A minibinder against an MmcQ/YjbR family DNA-binding protein

The target was an MmcQ/YjbR family DNA-binding protein from the Terrabacteria group.

Target sequence: MRTRQEVIDFCLSLDDTYEDYPFHDFNWTVMRHKGNKKMFAAIYEHMGNIWVNVKCDPNLTYMWRSAYESVVPAYHMNKWHWNSIILDGSIPTDEIKNMIDDSFELTKPKKRGKSDDRKDSRNAKGV

Starting binder: GLDLAPDDAKRQNELMAEMAAHVAQLASDAFFPGEGASTEAEQQAAAQRMGEIYPEIFQIYKRNGHLEAAYELFRLLRRIFRQIREAAEAQ

Predicted structure:
Amino acid sequence: MRTRQEVIDFCLSLDDTYEDYPFHDFNWTVMRHKGNKKMFAAIYEHMGNIWVNVKCDPNLTYMWRSAYESVVPAYHMNKWHWNSIILDGSIPTDEIKNMIDDSFELTKPKKRGKSDDRKDSRNAKGV
Amino acid sequence: GLDLAPDDAKRQNELMAEMAAHVAQLASDAFFPGEGASTEAEQQAAAQRMGEIYPEIFQIYKRNGHLEAAYELFRLLRRIFRQIREAAEAQ
């Protein structure tokens, strides 16, 4: 997996998702949940590669960076909860999909029965 | 088990024991979040330490011809941490 469109196609295969273009240059494709409009992947060209920012369980953030040199602290996002995946061919496609799937699960709409911190989605406005 | 060089087998056992202790503490924190639970700072330190442990286990498995075992361990840890997070959110 190396292209923007490959990542978009995978993200759209997940339930109830859409692509959004928050900037007029269209370099940033932001994949969101329809149910809460939260971002789970940001896809952009940087330094000659496609990069994907994903949310990560804090217990796994460092393990992903340590397992793959092309997984780095997130560009323009909170580095405790977000990683950047550099799509340079060094990471197996299934592992890229696993990181996107994990981010999708972390950000999906929560079921009614417990209030959540509604301020955690503001990171998408700052990019 | 796995066929590891003797020094690697010893180191892998030590690292796995430490990893298991951090995972057990995080699971306990999720089920018993009050008295005796680790602090946020201690949880961050455990996460950072697990991030140091796993790469060393990965390289041990890789140089001994067991790269698939490293991926199996990582898939197991992902599943466990997802379950821990879901348990904490259910409270």
């Amino acid at each position: 997996m190396r292209t923007r469109q490959e990542v978009i196609d995978f993200c759209l295969s997940l339930d109830d998702t859409y692509e959004d273009y928050p900037f007029h240059d269209f370099n940033w494709t932001v994949m969101r949940h329809k149910g809460n409009k939260k971002m789970f992947a940001a896809i952009y060209e940087h330094m000659g590669n496609i990069w994907v920012n994903v949310k990560c369980d804090p217990n796994l953030t460092y393990m992903w960076r340590s397992a793959y040199e092309s997984v780095v602290p997130a560009y323009h996002m909170n580095k405790w909860h977000w990683n950047s995946i550099i799509l340079d061919g060094s990471i197996p496609t299934d592992e890229i999909k696993n990181m996107i799937d994990d981010s999708f699960e972390l950000t999906k709409p929560k079921k009614r029965g417990k209030s959540d911190d509604r301020k955690d989605s503001r990171n998408a406005k700052g990019v | 088990g796995l066929d590891l060089a003797p020094d690697d087998a010893k180191r892998q056992n030590e690292l796995m024991a430490e990893m298991a202790a951090h995972v057990a503490q995080l699971a306990s924190d999720a089920f018993f979040p009050g008295e005796g639970a680790s602090t946020e700072a201690e949880q961050q330190a455990a996460a950072q330490r697990m991030g140091e442990i796993y790469p060393e286990i990965f390289q041990i498995y890789k140089r001994n011809g067991h790269l698939e075992a490293a991926y199996e361990l990582f898939r197991l840890l992902r599943r466990i941490f997802r379950q821990i997070r879901e348990a904490a959110e259910a409270q």

All structures and effects on binding described here were computed by a structure prediction model, not measured at the bench.

The first mutant, Leu26Val, ranked higher than the starting design. Leu26, in the binder's first helix, had only grazed the target's Asn59, whereas the shorter, branched valine packed against it. Elsewhere, binder Arg85 gained a salt bridge to target Asp57, while binder Met19 and Met50 lost some packing, so the benefit may have come from a small resettling of the interface. This mutant became the current lead.

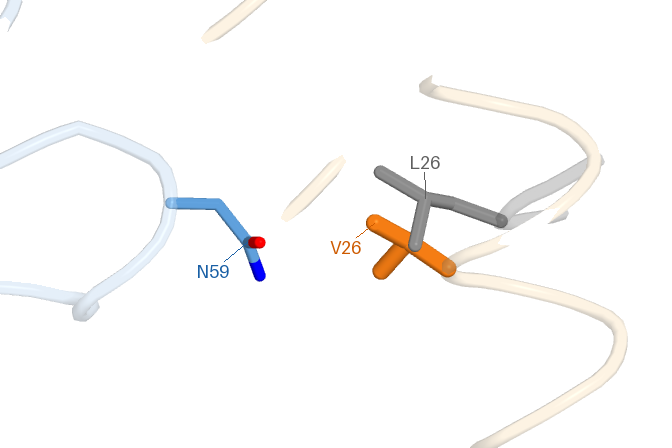
Leu26Val beside target Asn59, with the old side chain in gray, the new one in orange and the target's residues in blue. Throughout, dashed lines are the polar contacts of just the one model drawn; the text counts only contacts that most of the models share.

Phe74Trp, in the third helix, made predicted binding much weaker. Both rings lay against the target's Met63 and Trp64, so the contacts alone did not explain the drop. Possibly this hydrophobic patch had room for a phenyl ring but accommodated the larger indole poorly.

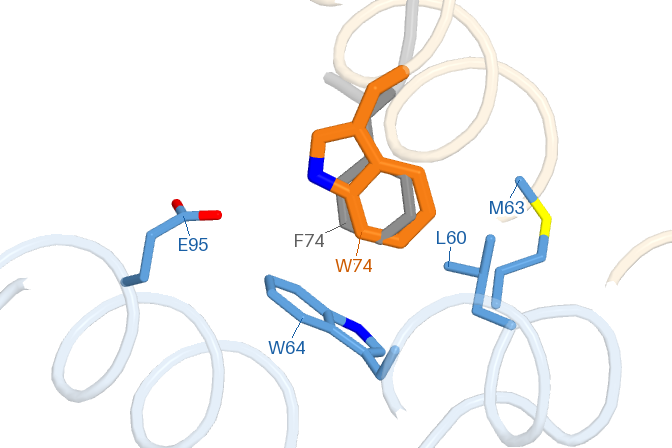
Phe74Trp with target Leu60, Met63, Trp64 and Glu95.

Ala47Ile, in the second helix, ranked lower than the current lead. Alanine had touched the target's Tyr62 and Trp80, and isoleucine reached Pro58 and Asn59 as well. However, binder Gln44 and Gln48 lost their hydrogen bonds to target Tyr62, and binder Arg85 lost its salt bridge. The added bulk seemed to cost more in nearby polar interactions than it returned in packing.

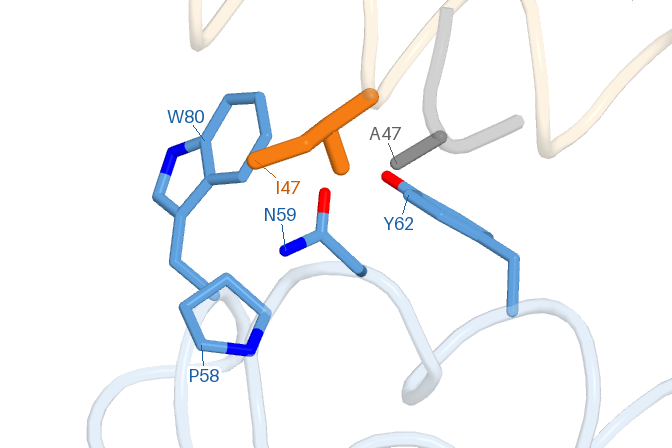
Ala47Ile among target Pro58, Asn59, Tyr62 and Trp80.

With Arg78Asn, predicted binding was far weaker. From the third helix, arginine had lain along the target's Leu60, Trp64 and Asn98 and formed a salt bridge with Asp102. Asparagine kept only the Leu60 contact, and the hydrogen bonds from binder Gln44 and Gln48 to target Tyr62 also disappeared. A short, neutral amide probably could not replace a side chain that offered both a long nonpolar stem and a charged tip.

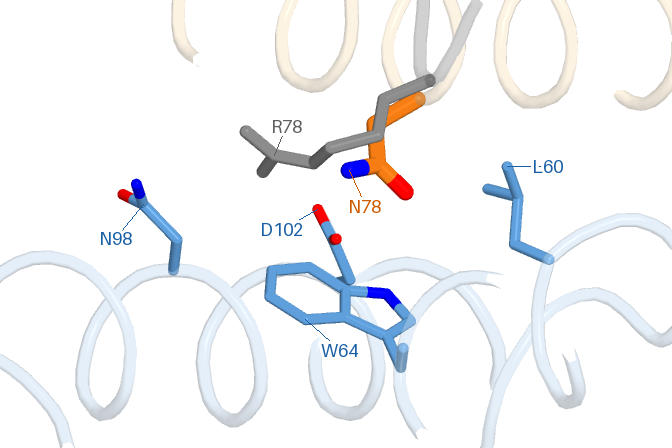
Arg78Asn with target Leu60, Trp64, Asn98 and Asp102.

Phe81Ala, about one turn further along that helix, ranked lower. The phenyl ring had covered the target's Asn59 and Leu60, while alanine reached only Leu60. The simplest reading was that a methyl group left useful surface uncovered.

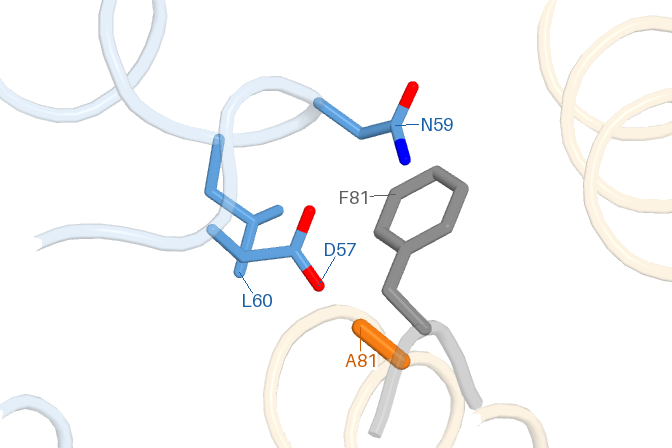
Phe81Ala near target Asp57, Asn59 and Leu60.

Ala47Ser gave stronger predicted binding. Serine kept alanine's contact with target Tyr62, gave up the one with Trp80, and made a hydrogen bond to the backbone of target Pro58. Given the isoleucine result, this site appeared to suit a small side chain able to donate a hydrogen bond to a carbonyl. The mutation joined Leu26Val in the current lead.

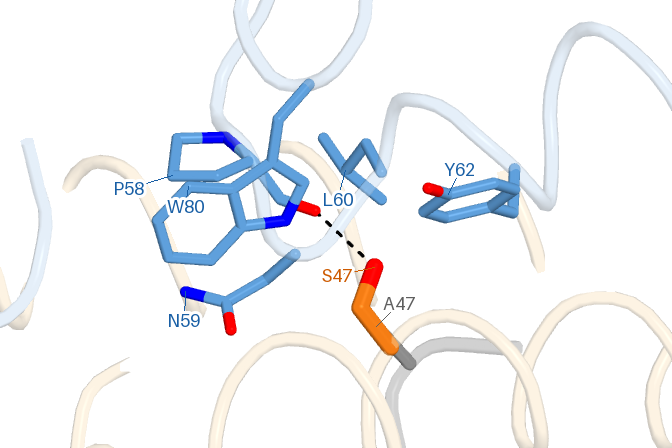
Ala47Ser with target Pro58, Asn59, Leu60, Tyr62 and Trp80.

The Gly51Leu mutant ranked far lower. Gly51, in the second helix, had hydrogen-bonded through its backbone to the target's Ser66. Leucine instead met target Tyr62, and the binder shifted on the target. New contacts formed with target Asn59 and Ala67, but binder Val26 lost its packing, and binder Gln44 and Ser47 lost their hydrogen bonds to Tyr62 and Pro58, respectively. Glycine probably allowed a close approach of the helix that leucine obstructed.

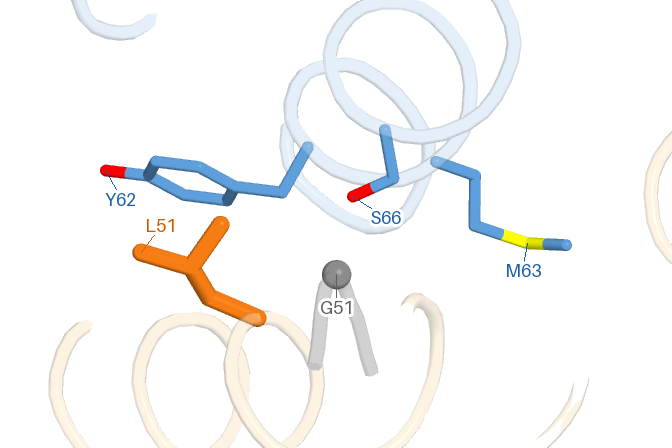
Gly51Leu with target Tyr62, Met63 and Ser66.

Gln44Leu, earlier in the second helix, ranked higher. Glutamine had hydrogen-bonded to the target's Tyr62 and rested on Trp80, whereas leucine packed against both rings. Nonpolar contact with this aromatic pair apparently outweighed the loss of that hydrogen bond and of binder Ser47's packing on Tyr62. The current lead now carried Leu26Val + Ala47Ser + Gln44Leu.

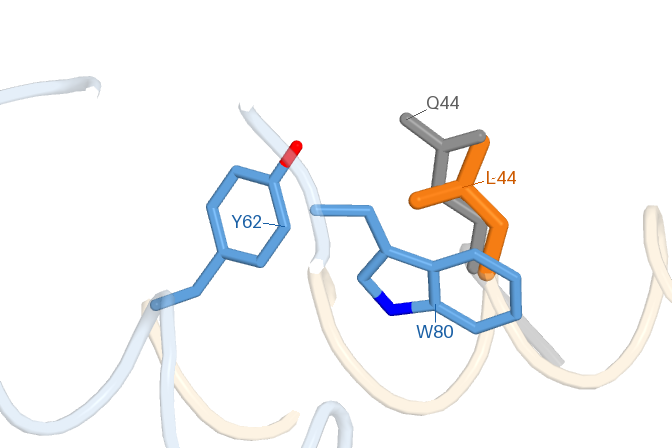
Gln44Leu beside target Tyr62 and Trp80.

Gly51Leu was then made in this updated lead, and predicted binding was much weaker. Here glycine had only brushed the target's Tyr62, Met63 and Ser66. Leucine pressed on Tyr62 and the binder moved again. Its Tyr54 found new contacts, but its Glu40 and Gln43 came away from target Trp80, and its Leu44 from Tyr62. This suggested that glycine mattered mainly for the space it left.

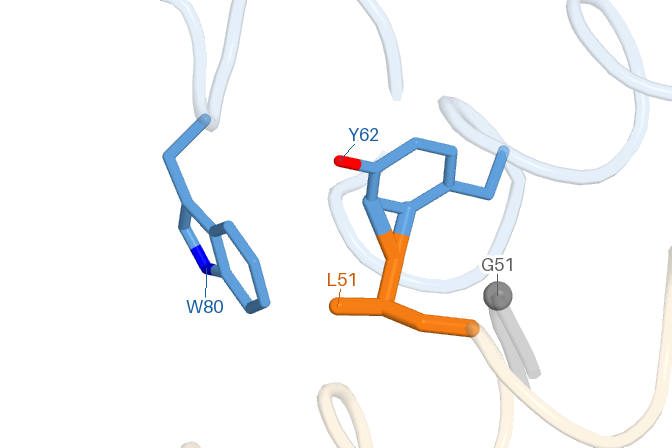
Gly51Leu near target Tyr62 and Trp80, with the old binder superposed on the new pose.

Arg85His, in the third helix, ranked far below the current lead. Histidine preserved the packing against target Leu106 but not the salt bridge to Asp57, and binder Arg82 switched its salt bridge from target Glu105 to Asp102. Being shorter and mostly uncharged at neutral pH, histidine was presumably a poor partner for Asp57.

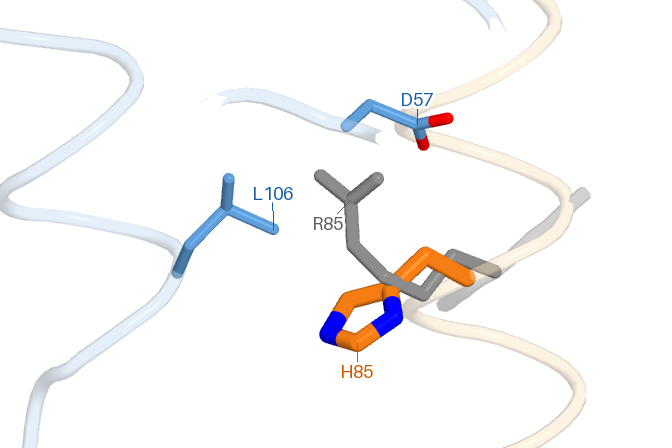
Arg85His with target Asp57 and Leu106.

Phe74Leu left predicted binding about the same. Leucine sat against the target's Met63 and Trp64, as phenylalanine had. Binder Tyr54 and Tyr71 picked up packing and binder Arg75 formed a salt bridge with target Glu95, while binder Arg78 left Trp64. An aromatic ring thus seemed dispensable here, although the current lead kept Phe74.

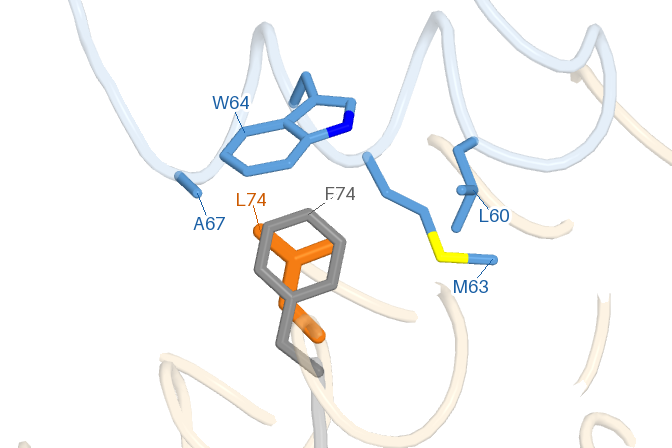
Phe74Leu with target Leu60, Met63, Trp64 and Ala67.

Predicted binding was far weaker with Arg85Lys. Lysine retained the positive charge and the contact with target Leu106, yet the salt bridge to Asp57 was gone, and binder Arg82 lost its hold on target Glu105. Together with the histidine mutant, this implied that the site needed the reach and hydrogen-bonding geometry of arginine's guanidinium group as well as its charge.

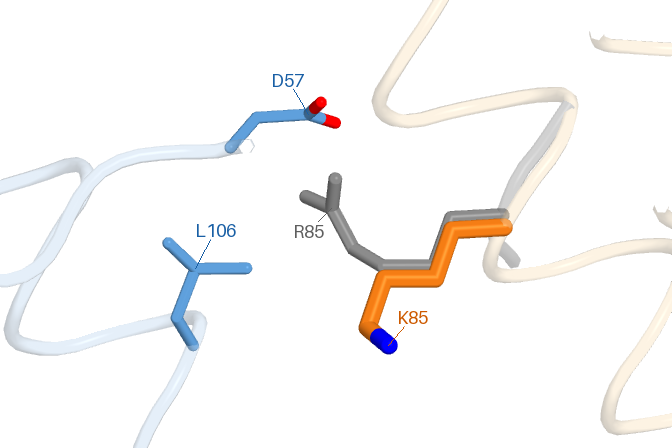
Arg85Lys with target Asp57 and Leu106.

Gly51Val ranked lower. Where glycine had made only glancing contact, valine packed against target Tyr62 and displaced the binder. Binder Glu40 and Gln43 again left target Trp80 and binder Leu44 left Tyr62, while binder Tyr54 and Phe58 gained contacts. The penalty was milder than for leucine, consistent with a smaller intrusion into the same tight space.

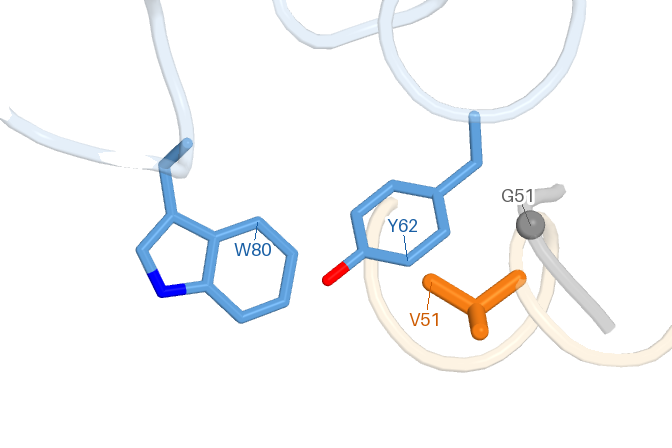
Gly51Val near target Tyr62 and Trp80, with the old binder superposed on the new pose.

Val26Ala ranked about level with the current lead and was not kept. Alanine scarcely reached the target's Asn59, against which valine had packed. That contact therefore seemed to be worth little in itself, and the earlier gain from Leu26Val may have owed more to removing leucine.

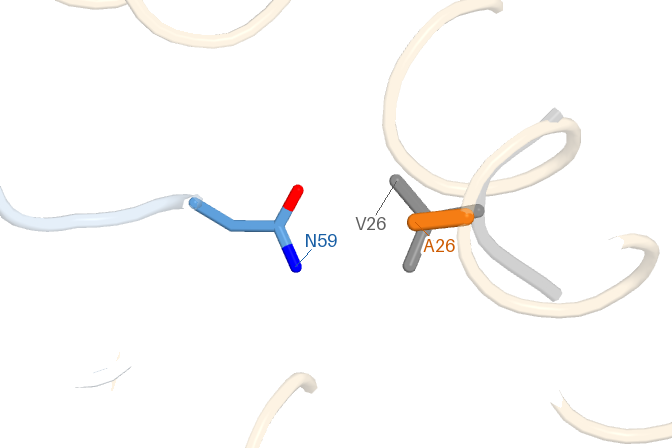
Val26Ala beside target Asn59.

Gln43Val, in the second helix, made predicted binding much weaker. Both side chains touched the target's Trp80, but binder Glu40 lost its contact with that ring. This modest change did not fully account for so large a drop. Valine's branching close to the backbone, which is unfavorable in helices, may have contributed.

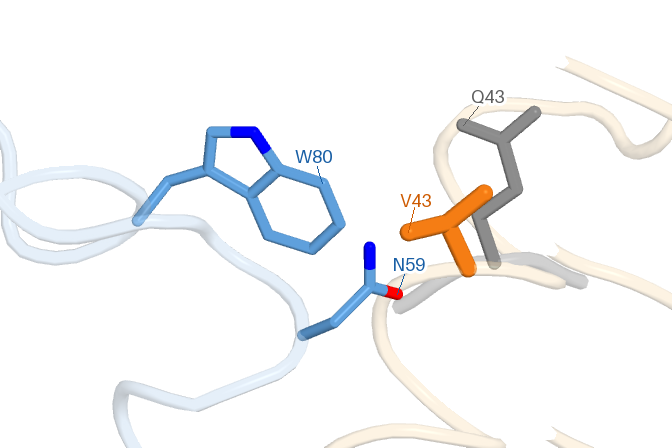
Gln43Val with target Asn59 and Trp80.

Phe74Trp, repeated now that Ser47 and Leu44 were present, ranked far lower. Tryptophan again had the same partners as phenylalanine, the target's Met63 and Trp64, and no lost contact explained the result. With leucine tolerated and tryptophan penalized in two backgrounds, a size limit was the likeliest cause.

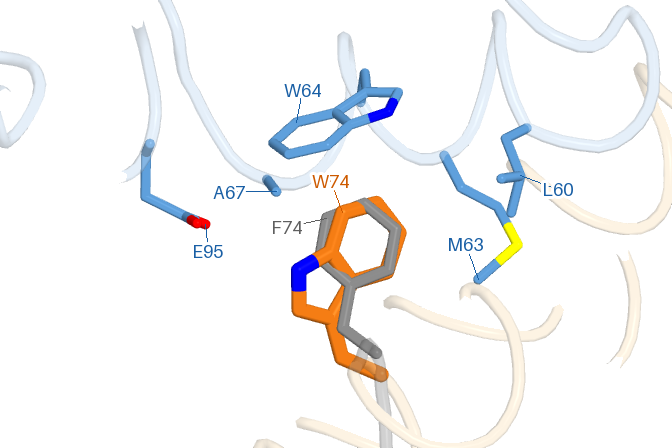
Phe74Trp with target Leu60, Met63, Trp64, Ala67 and Glu95.

Pro55Gly made predicted binding much stronger. Proline, within the second helix, had rested on the target's Ser66, which glycine hardly touched. The gains lay elsewhere, as binder Met19, Ser47 and Met50 packed against target Met63, Tyr62 and Asn59, respectively. Binder Arg78 lost its contacts with target Asn98 and Asp102, and binder Arg82 its packing on Glu105. Proline lacks the amide hydrogen needed for regular helical bonding, and removing its ring may have let the helix settle more closely on the target. The mutation entered the current lead.

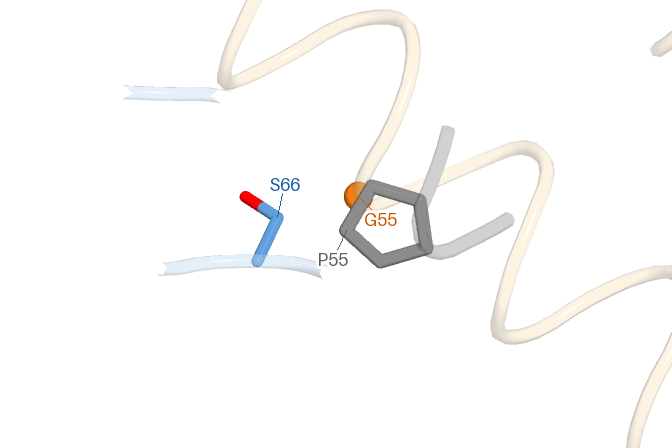
Pro55Gly beside target Ser66.

With Phe58Gln, further along the second helix, the ranking was essentially unchanged. The ring's packing on target Ala67 gave way to a hydrogen bond with that residue's backbone, while binder Ser47 and Met50 lost packing on target Tyr62 and Met63, respectively. The gain and losses appeared to cancel, and Phe58 stayed.

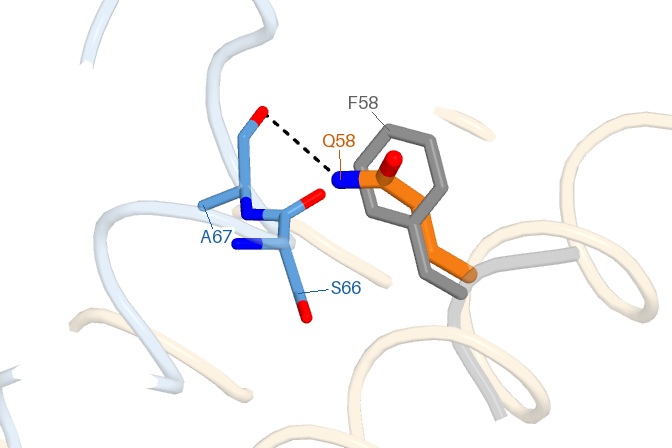
Phe58Gln with target Ser66 and Ala67.

The best design overall was Leu26Val + Gln44Leu + Ala47Ser + Pro55Gly. It ranked far higher than the start, and its interface was predicted with confidence.

Final binder: GLDLAPDDAKRQNELMAEMAAHVAQVASDAFFPGEGASTEAEQLAASQRMGEIYGEIFQIYKRNGHLEAAYELFRLLRRIFRQIREAAEAQ

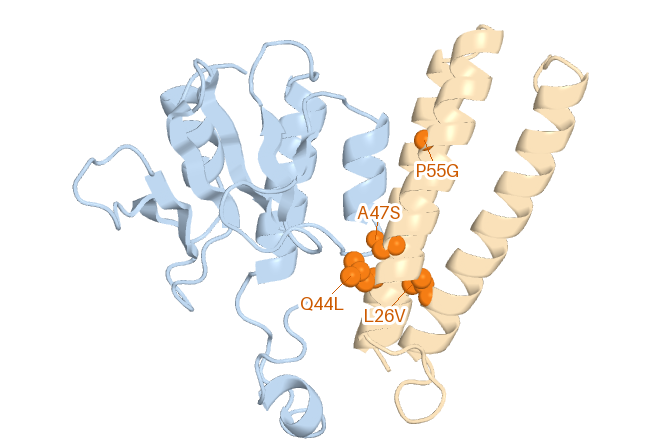
The whole final complex, with the target in pale blue, the binder in pale orange and the mutations Leu26Val + Gln44Leu + Ala47Ser + Pro55Gly as orange spheres.

Overall, the predictions favored a binder that covered the target's surface around Leu60, Met63, Trp64 and Ala67 with largely nonpolar side chains. In the final model these were binder Met19, Met50, Tyr54, Phe58, Tyr71, Phe74, Leu77 and Phe81, of which only the phenylalanines were varied. Position 74 accepted phenylalanine or leucine, 81 preferred its ring to alanine, and 58 tolerated glutamine. Near the target's Tyr62 and Trp80, the predictions favored leucine at binder position 44, glutamine at 43, and a serine at 47 that bonded to the backbone of target Pro58.

They also favored two binder arginines, Arg85 paired with target Asp57, and Arg78 lying across target Leu60 and Trp64 with an acidic partner, which in the final model was Glu95. Small residues did best at binder positions 51 and 55, both glycine, and at 26, where valine and alanine were comparable. The changes to avoid, by these predictions, were added bulk at 51, isoleucine at 47, tryptophan at 74, valine at 43, proline at 55, and shorter replacements for either arginine, even lysine at 85.